User: The target is fumarylpyruvate hydrolase.

Target sequence: MTAYVLPPPAPASVPVEGETAVFPVRRILCVGRNYAAHRREMGGDDRDPPFFFAKPADAIVPPGGAVRYPPRTADLHHEIELVVALKGGGADVPVEQALDLVFGYAVGVDLTRRDLQNAAKEKGHPWDAAKGFDASAPISAISKRDGAPPQGRIALSVNGQLRQEGQVADMIWSVAEVIAEASKLWTLAPGDLIFTGTPEGVGPIVPGDLVEGEVEGVGQLHFTVSA

Starting nanobody, numbered sequentially rather than by an antibody scheme: QLQLVESGGGLVQAGGSLRLSCTASGRTYRMGWFRQGPGKEREFVASINVNIGVTYYADSVKGRFTISRDNAKNTLYLQMNSLKSEDTAVYYCAKAGGLSGLGNVFEPGGYVVWGKGTRVTVSS

Predicted structure:
Amino acid sequence: MTAYVLPPPAPASVPVEGETAVFPVRRILCVGRNYAAHRREMGGDDRDPPFFFAKPADAIVPPGGAVRYPPRTADLHHEIELVVALKGGGADVPVEQALDLVFGYAVGVDLTRRDLQNAAKEKGHPWDAAKGFDASAPISAISKRDGAPPQGRIALSVNGQLRQEGQVADMIWSVAEVIAEASKLWTLAPGDLIFTGTPEGVGPIVPGDLVEGEVEGVGQLHFTVSA
Amino acid sequence: QLQLVESGGGLVQAGGSLRLSCTASGRTYRMGWFRQGPGKEREFVASINVNIGVTYYADSVKGRFTISRDNAKNTLYLQMNSLKSEDTAVYYCAKAGGLSGLGNVFEPGGYVVWGKGTRVTVSS
């Protein structure tokens, strides 16, 4: 067995509905601009394809975990997303085989330091500070489901007032297409999570805010932003 | 036949307590309590997301009222402590439609099924 010179960190993990065993998080991939209305909201051209970025696996906040307001921002934004969890992998996966890799689905929030993201866009810098910070990926328990996700409502509220609302069916890339496209760039593996994009209505949250999110047929999440 | 049946209202002295109950059937995401005083519009009191337990309260009742749900009994409760004469009203149980109820929690328009109400009178 490998001896470590420092205690190894606890593995990132997510509860699975109806199970005592947890899902091990290997890697988090994220899709940007996968809803046409959100793409227009962010100033993009309707013809620009969706794209990928990543969050560290340890950015996951499972149910009951703390979401503290992060440092070095005045503009923390919510982004409600359907998350796909993979039980399989591969490279160059044909779209017709992509859904075979699915373990299940969850509800997630792609927390974003929007001011840092805008600064990075202006300078052509990577988005790691804007997207991949501590506690930047709150997530629900995973609902096990083979194949395609439910196609219904995806929504988020802050303090009991609706902020984001969309339909999973409106994604530019379907889950199968997201998996296939991701597999062209990375060799996918069991334990991968993919945040599949957010609908319109992204906006700020502040300490004390209570955030609720849902994807119909998948689940719900909530968290309070602490100071 | 969706029905909400409130109970537990009555006459109580200021500073006293009551617990309201509401039995409901059918699937729902969010339930709540509203109240209506004489000559006033219905006003929000409390709500709960019955799946995840998130609650909201009107400022006027925070710290005094507690909303809860017993999923085994399909019963919504409102525990009302430290009652004031201003709490005198008819109290209505309400539920949102469907399996999705993220919306504007505080407005009567966010709820589709209503009980007939139970009267609470707080005497000084």
């Amino acid at each position: 067995m490998t001896a470590y010179v420092l205690p190894p960190p606890a593995p990132a993990s997510v509860p699975v509905e109806g199970e005592t065993a947890v899902f091990p998080v290997r890697r988090i991939l994220c899709v940007g601009r996968n809803y046409a209305a959100h793409r227009r909201e962010m100033g993009g051209d309707d013809r620009d394809p969706p794209f990928f970025f990543a969050k560290p696996a340890d950015a996951i906040v499972p149910p009951g975990g703390a979401v503290r307001y992060p440092p070095r921002t005045a503009d923390l934004h919510h982004e409600i997303e359907l998350v796909v969890a993979l039980k399989g992998g591969g490279a160059d996966v044909p779209v017709e085989q992509a859904l075979d890799l699915v373990f299940g689905y969850a509800v997630g929030v792609d927390l974003t330091r929007r001011d840092l993201q805008n600064a990075a866009k202006e300078k052509g810098h990577p988005w790691d500070a804007a997207k991949g910070f501590d506690a930047s990926a709150p997530i629900s328990a995973i609902s096990k489901r083979d194949g395609a996700p439910p196609q219904g409502r995806i929504a988020l509220s802050v303090n009991g007032q609706l902020r984001q609302e969309g339909q999973v069916a409106d994604m530019i890339w379907s889950v199968a297409e997201v998996i296939a496209e991701a597999s062209k760039l990375w060799t996918l593996a069991p334990g991968d999570l993919i945040f599949t994009g957010t609908p319109e209505g992204v906006g700020p949250i502040v300490p004390g805010d209570l955030v609720e999110g849902e994807v119909e047929g998948v689940g719900q999440l909530h968290f309070t932003v602490s100071a | 036949q969706l029905q909400l049946v409130e109970s537990g209202g009555g006459l109580v002295q200021a500073g006293g307590s009551l617990r309201l109950s509401c039995t409901a059937s059918g699937r729902t995401y969010r339930m709540g309590w509203f109240r209506q005083g004489p000559g006033k519009e219905r006003e929000f009191v409390a709500s709960i997301n019955v799946n995840i337990g998130v609650t909201y309260y009107a400022d006027s009742v925070k710290g005094r009222f507690t909303i809860s749900r017993d999923n085994a009994k399909n019963t919504l409760y409102l525990q009302m402590n430290s009652l004031k004469s201003e709490d005198t009203a008819v109290y209505y149980c309400a539920k949102a439609g469907g399996l999705s109820g993220l919306g504007n929690v505080f407005e009567p328009g966010g709820y589709v099924v209503w009980g007939k109400g139970t009267r609470v009178t707080v005497s000084s």

All structures and effects of sequence changes here come from computational prediction, not measurement.

What does p.Phe106Asn do to the binder in the first round?

Advisor: Computed binding goes up, and this variant becomes the current lead. Phe106 rests against target Asn159, Gly160 and Gln161, whereas Asn106 makes a hydrogen bond to Gln161. A small amide probably suits this polar patch better than an aromatic ring.

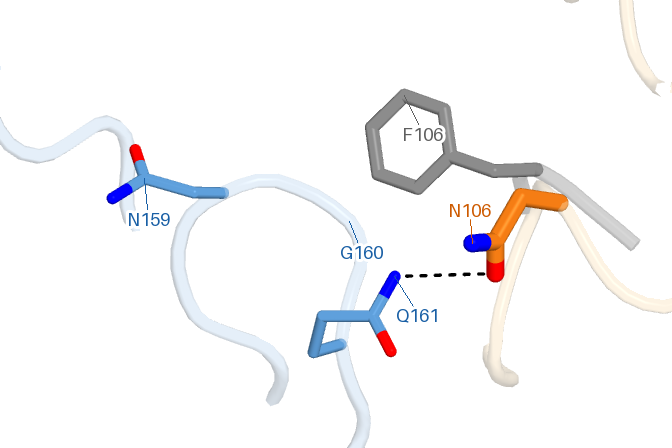
The p.Phe106Asn site, with the old side chain in gray, the new one in orange, and target Asn159, Gly160 and Gln161 in blue. Here and below, any dashes link polar atoms that lie close in one sampled model; only those that persist from model to model count as bonds in the text.

User: What about p.Ser100His?

Advisor: Predicted affinity is about the same, so the current lead keeps serine. Ser100 hydrogen-bonds to target Arg153 and Glu214, while histidine only grazes Glu214 and Gln220. The backbone of binder Leu102 gains a hydrogen bond to Glu214, which may offset the loss.

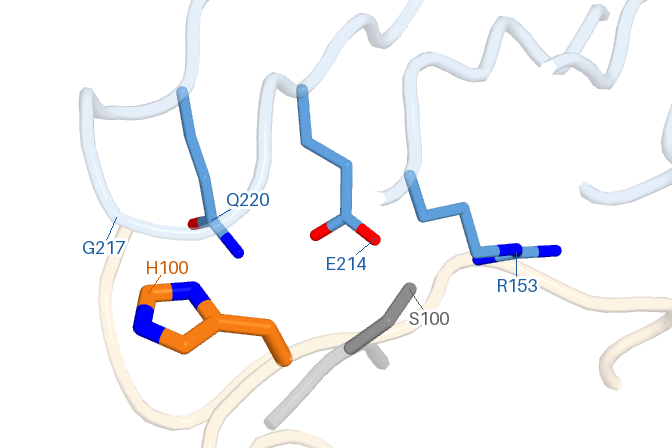
The p.Ser100His site beside target Arg153, Glu214, Gly217 and Gln220.

User: How does p.Ser100Thr/p.Gly101Tyr/p.Gly103Arg fare?

Advisor: It ranks far worse and is dropped. Thr100 keeps the hydrogen bond to target Arg153 but not to Glu214, and Tyr101, like the glycine before it, hardly meets the target. Arg103 turns a marginal contact into a backbone hydrogen bond with target Leu162 and a salt bridge with Glu165. However, binder Leu102 loses its hold on target Arg153, Ala155 and Leu156. That may outweigh the gains, though no single substitution can be blamed.

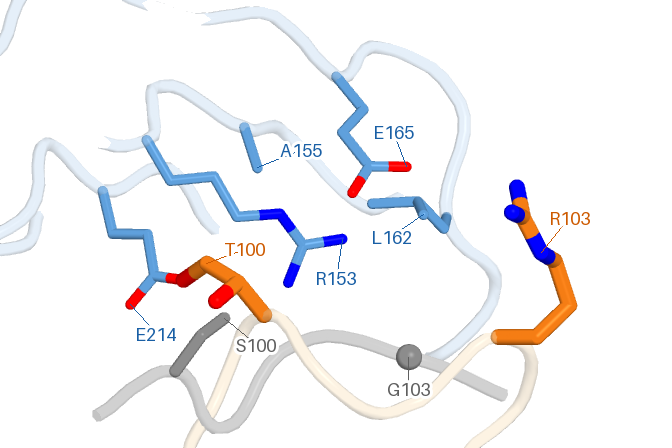
The p.Ser100Thr/p.Gly103Arg sites, with the old binder laid onto the new pose, near target Arg153, Ala155, Leu162, Glu165 and Glu214.

User: And p.Val54Lys?

Advisor: Predicted affinity falls sharply, so valine stays. Val54 nestles against target Leu210, Glu212 and His222, but lysine keeps only Leu210. The binder shifts: its Tyr56 loses a hydrogen bond to target Gly160 and packing against Glu212, and its Ser100 loses the bond to target Arg153. A long, charged side chain seems to fit poorly here, even with a glutamate nearby.

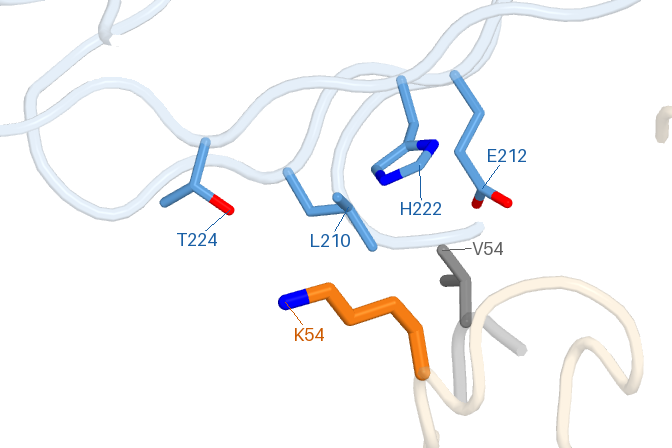
The p.Val54Lys site with target Leu210, Glu212, His222 and Thr224.

User: What happens with p.Tyr56Arg/p.Leu102Val/p.Gly103Thr?

Advisor: The predicted effect is strongly negative, and the current lead stands. Tyr56 normally lies against target Asn159, Gly160, Leu210 and Glu212, hydrogen-bonding to Gly160 and Glu212. Binder Leu102 covers target Ala155, Leu156 and Glu212 through Glu214, while binder Gly103 makes little contact. The variant cannot be placed reliably, so its contacts are unknown, but disturbing both broad packing sites is a plausible cause.

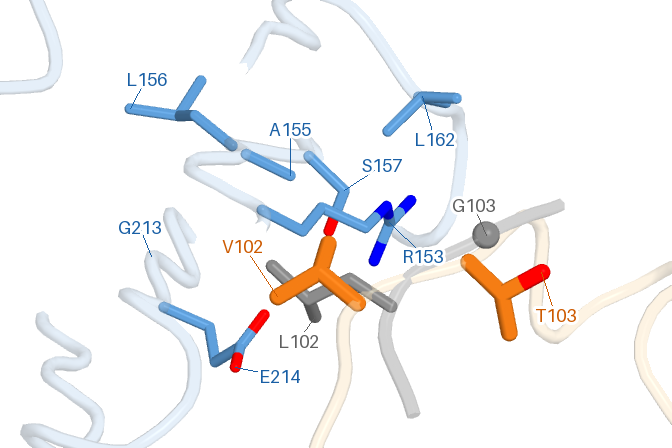
The p.Leu102Val/p.Gly103Thr sites among target residues including Arg153, Ala155, Leu156, Leu162 and Glu214.

User: What does p.Asn49Ser/p.Tyr56Gln/p.Asn104Trp do?

Advisor: Computed binding goes down steeply, and nothing is kept. In the current lead, Asn49 hydrogen-bonds to target Glu212 and Gln220, and binder Asn104 to the backbone of target Leu162. These substitutions put those bonds at risk and remove the Tyr56 ring, but without a trustworthy pose the cause remains open.

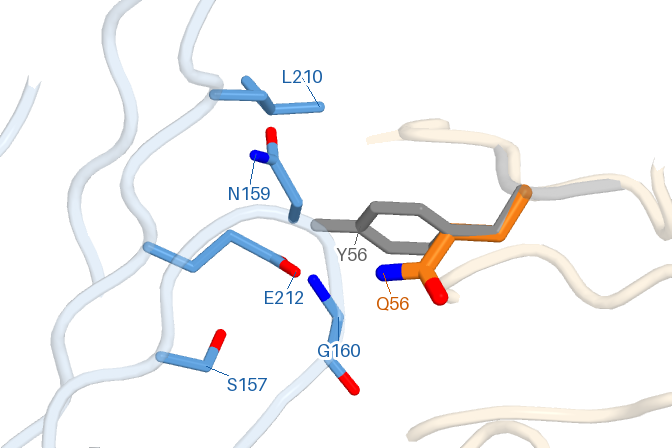
The p.Tyr56Gln site, with the variant laid onto the earlier pose, beside target Ser157, Asn159, Gly160, Leu210 and Glu212.

User: How about the round with p.Val54Ile/p.Asn104Asp/p.Asn106Ser?

Advisor: This variant is expected to be a weaker binder and is set aside. Ile54 meets the same target residues as valine. Asp104 keeps the bond to target Leu162 but stops packing against Gln161, and binder Ser106 lacks asparagine's hydrogen bond to that glutamine. The looser hold on Gln161 or the added negative charge could be responsible.

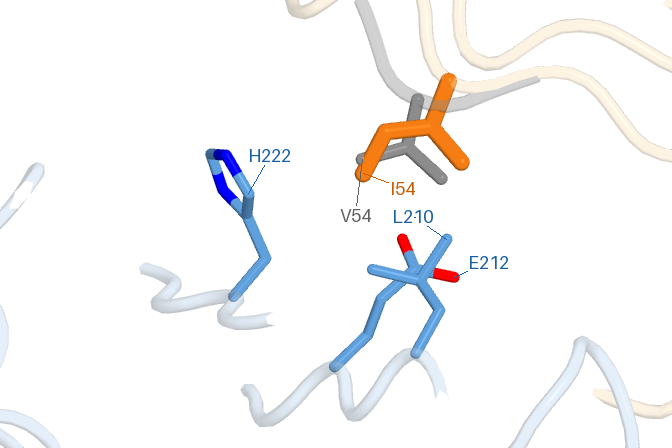
The p.Val54Ile site against target Leu210, Glu212 and His222.

User: What is the effect of p.Gly103Val?

Advisor: Predicted affinity rises, and Val103 joins the current lead. Like glycine, it only brushes target Gly160 and Leu162. The gains appear elsewhere: binder Asn51 hydrogen-bonds to target Gln220, and binder Leu102 reaches target Ser157. Valine allows less backbone freedom than glycine, so it may steady the loop in a useful shape.

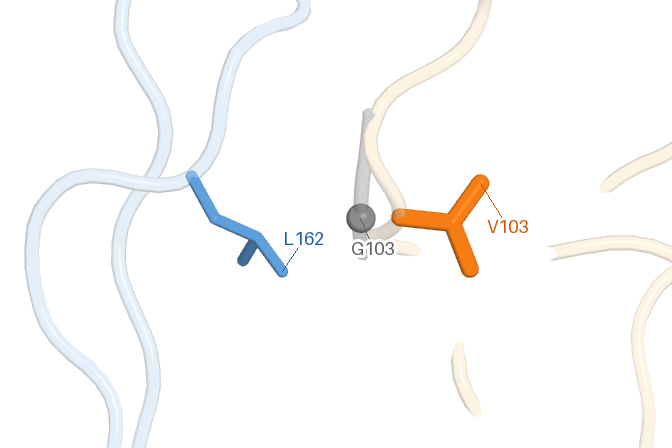
The p.Gly103Val site near target Leu162.

User: And p.Val103Ala at the same position?

Advisor: It ranks worse, so valine remains. Alanine makes only a glancing contact with target Gly160, and the contacts just gained by binder Asn51 and Leu102 disappear. This suggests that simply replacing glycine is not enough, and that valine's bulk or branching helps shape the loop.

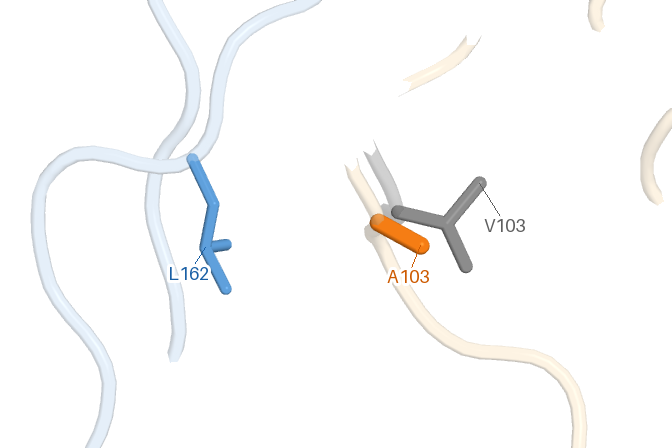
The p.Val103Ala site near target Leu162.

User: What comes of p.Asn51Gln/p.Val103Ser/p.Val105His?

Advisor: The predicted effect is negative, leaving the current lead in place. Gln51 loses the hydrogen bond to target Gln220, and Ser103 stays at the fringe. His105 keeps the backbone bond to target Gly160 and adds packing and a hydrogen bond with Gln161. Binder Ile52, Leu99 and Leu102 also gain contacts, but Val54 loses target Glu212 and His222, and Tyr56 loses target Leu210. The new bonds apparently do not make up for the losses.

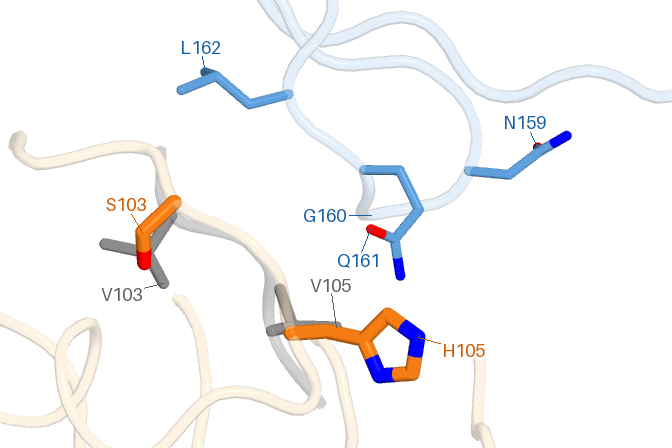
The p.Val103Ser/p.Val105His sites along target Asn159, Gly160, Gln161 and Leu162.

User: What does p.Val105Ile do?

Advisor: Computed binding is essentially unchanged, and Val105 is retained. Both residues sit against target Gly160 and pair with it backbone to backbone. That bond does not involve the side chain, which may be why an extra methyl group matters little.

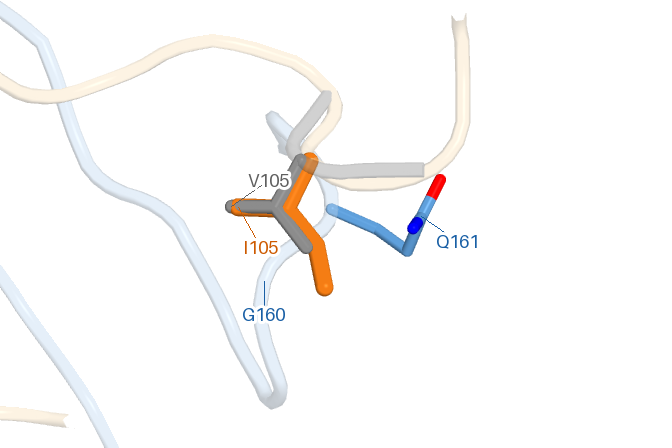
The p.Val105Ile site beside target Gly160 and Gln161.

User: How does p.Asn49Leu/p.Ile52His/p.Asn104Met compare?

Advisor: It ranks far worse and is discarded. Leucine and methionine cannot reproduce the side-chain hydrogen bonds that the asparagines offer to target Glu212, Gln220 and Leu162. Histidine also replaces an isoleucine that leans on target Gln220 and His222. No dependable pose emerges, so the loss of polar contacts is only a possible explanation.

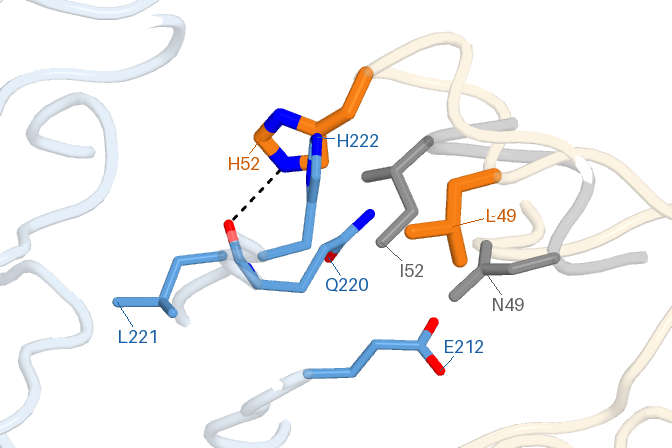
The p.Asn49Leu/p.Ile52His sites with target Glu212, Gln220, Leu221 and His222.

User: What about p.Ile52Gln/p.Ser100His/p.Gly110Ser?

Advisor: This variant is expected to be a stronger binder, and all three substitutions enter the current lead. Gln52 keeps isoleucine's packing against target Gln220 and His222, extends to Leu221, and hydrogen-bonds to His222. His100 trades serine's hydrogen bonds for packing against target Arg153. Position 110 has no consistent target contact before or after. Gln52 is a plausible contributor, since p.Ser100His alone is neutral in an earlier round, but its effect is not isolated.

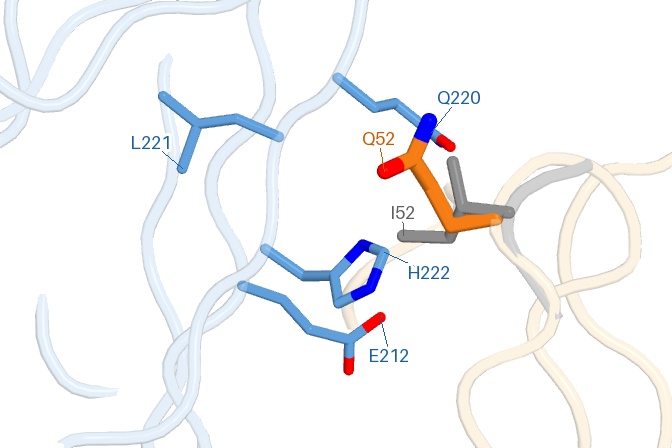
The p.Ile52Gln site with target Glu212, Gln220, Leu221 and His222.

User: What happens with p.Gln52Ile/p.His100Ser/p.Asn106Phe?

Advisor: Predicted affinity falls, so these reversions are not adopted. Ser100 regains its bonds to target Arg153 and Glu214. Ile52 and Phe106 still pack against the target but lose the hydrogen bonds to its His222 and Gln161, and binder Tyr56 loses packing against target Glu212. This fits a preference for amides at 52 and 106, without separating their contributions.

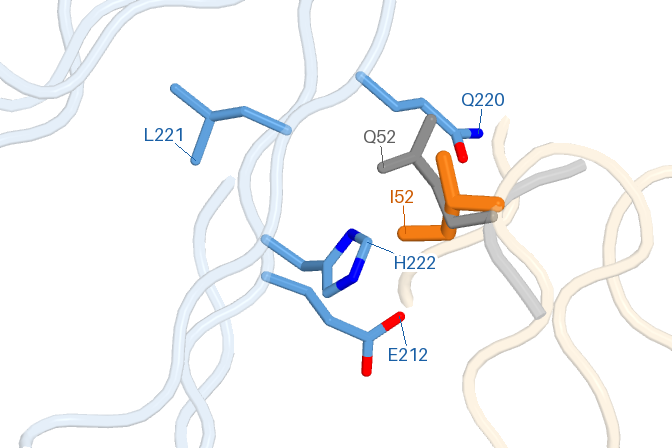
The p.Gln52Ile site with target Glu212, Gln220, Leu221 and His222.

User: And p.Asn104Val?

Advisor: Computed binding goes down a long way, and asparagine stays. Asn104 hydrogen-bonds to the backbone of target Leu162, which valine's side chain cannot do. The variant has no reliable placement on the target. Because this substitution comes alone, it points to position 104 as a likely anchor.

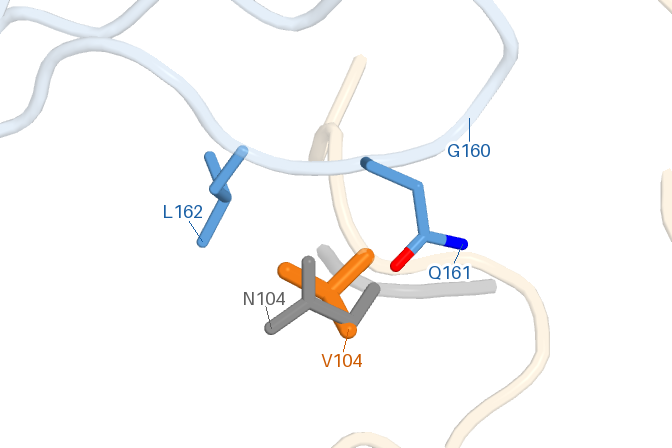
The p.Asn104Val site, with the variant laid onto the earlier pose, near target Gly160, Gln161 and Leu162.

User: What does p.Tyr29Trp do?

Advisor: The predicted effect is neutral, so the current lead keeps tyrosine. Tyr29 only skims target Glu214 and Gln220, while the larger tryptophan settles against Gln220. The added contact brings no evident benefit.

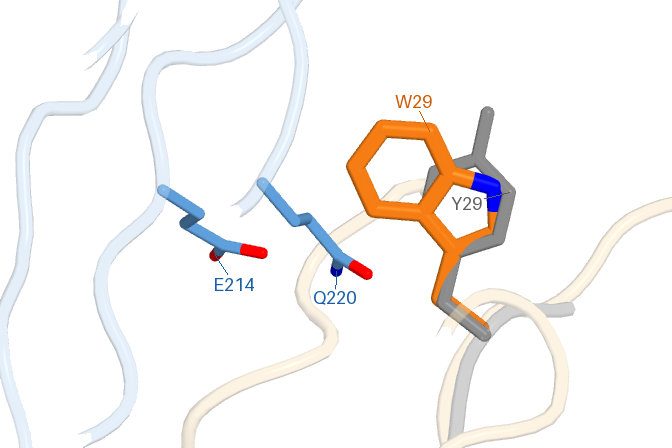
The p.Tyr29Trp site near target Glu214 and Gln220.

User: How does p.Asn104Ser fare?

Advisor: It ranks worse, and Asn104 is retained. Serine preserves the hydrogen bond to target Leu162, and binder Leu102 even gains a backbone bond to target Glu214, so the contacts do not explain the decline. Keeping a polar group may be why serine costs less than valine.

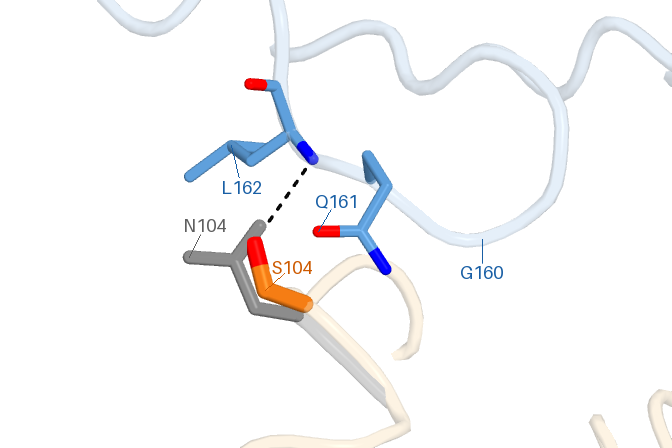
The p.Asn104Ser site near target Gly160, Gln161 and Leu162.

User: Where does that leave the design?

Advisor: The best design carries p.Ile52Gln/p.Ser100His/p.Gly103Val/p.Phe106Asn/p.Gly110Ser. It ranks far better than the starting nanobody, and its interface is predicted with confidence.

Final sequence: QLQLVESGGGLVQAGGSLRLSCTASGRTYRMGWFRQGPGKEREFVASINVNQGVTYYADSVKGRFTISRDNAKNTLYLQMNSLKSEDTAVYYCAKAGGLHGLVNVNEPGSYVVWGKGTRVTVSS

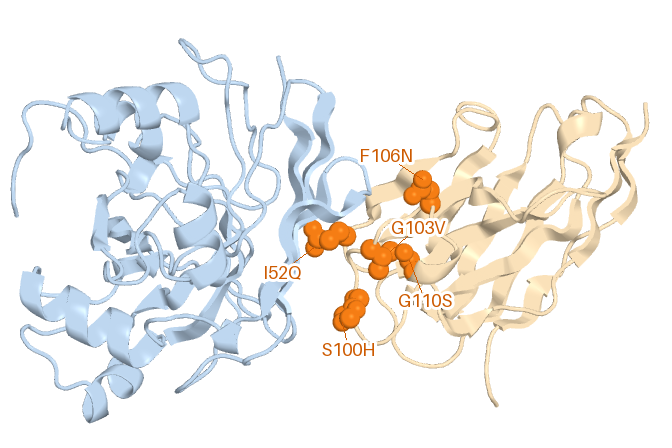
The whole final complex, with the target in pale blue, the binder in pale orange, and side chains that differ from the start as orange spheres.

User: What does this target want from a binder?

Advisor: The predictions favor close packing across the target's strands, supported by well-placed hydrogen bonds. Binder Val54 and Tyr56 supply a compact hydrophobic group and a hydrogen-bonding aromatic ring around target Leu210 and Glu212. Binder Leu102 spans the strands holding target Ala155 and Gly213. Binder Arg30 forms a salt bridge with target Glu212, though it is never varied.

Neutral amides are favored at the polar sites: Asn49 for target Glu212 and Gln220, Gln52 for target His222, Asn106 for target Gln161, and especially Asn104 for the backbone of target Leu162. The evidence at 49 and 52 comes only from combined substitutions. Valine is preferred at binder position 103, probably for loop shape. There is room for tyrosine or tryptophan at 29, serine or histidine at 100, and valine or isoleucine at 105.

The predictions argue against lysine at 54, shrinking Val103, replacing Asn104, and combinations that disturb Tyr56 or Leu102, even when they add hydrogen bonds or a salt bridge elsewhere.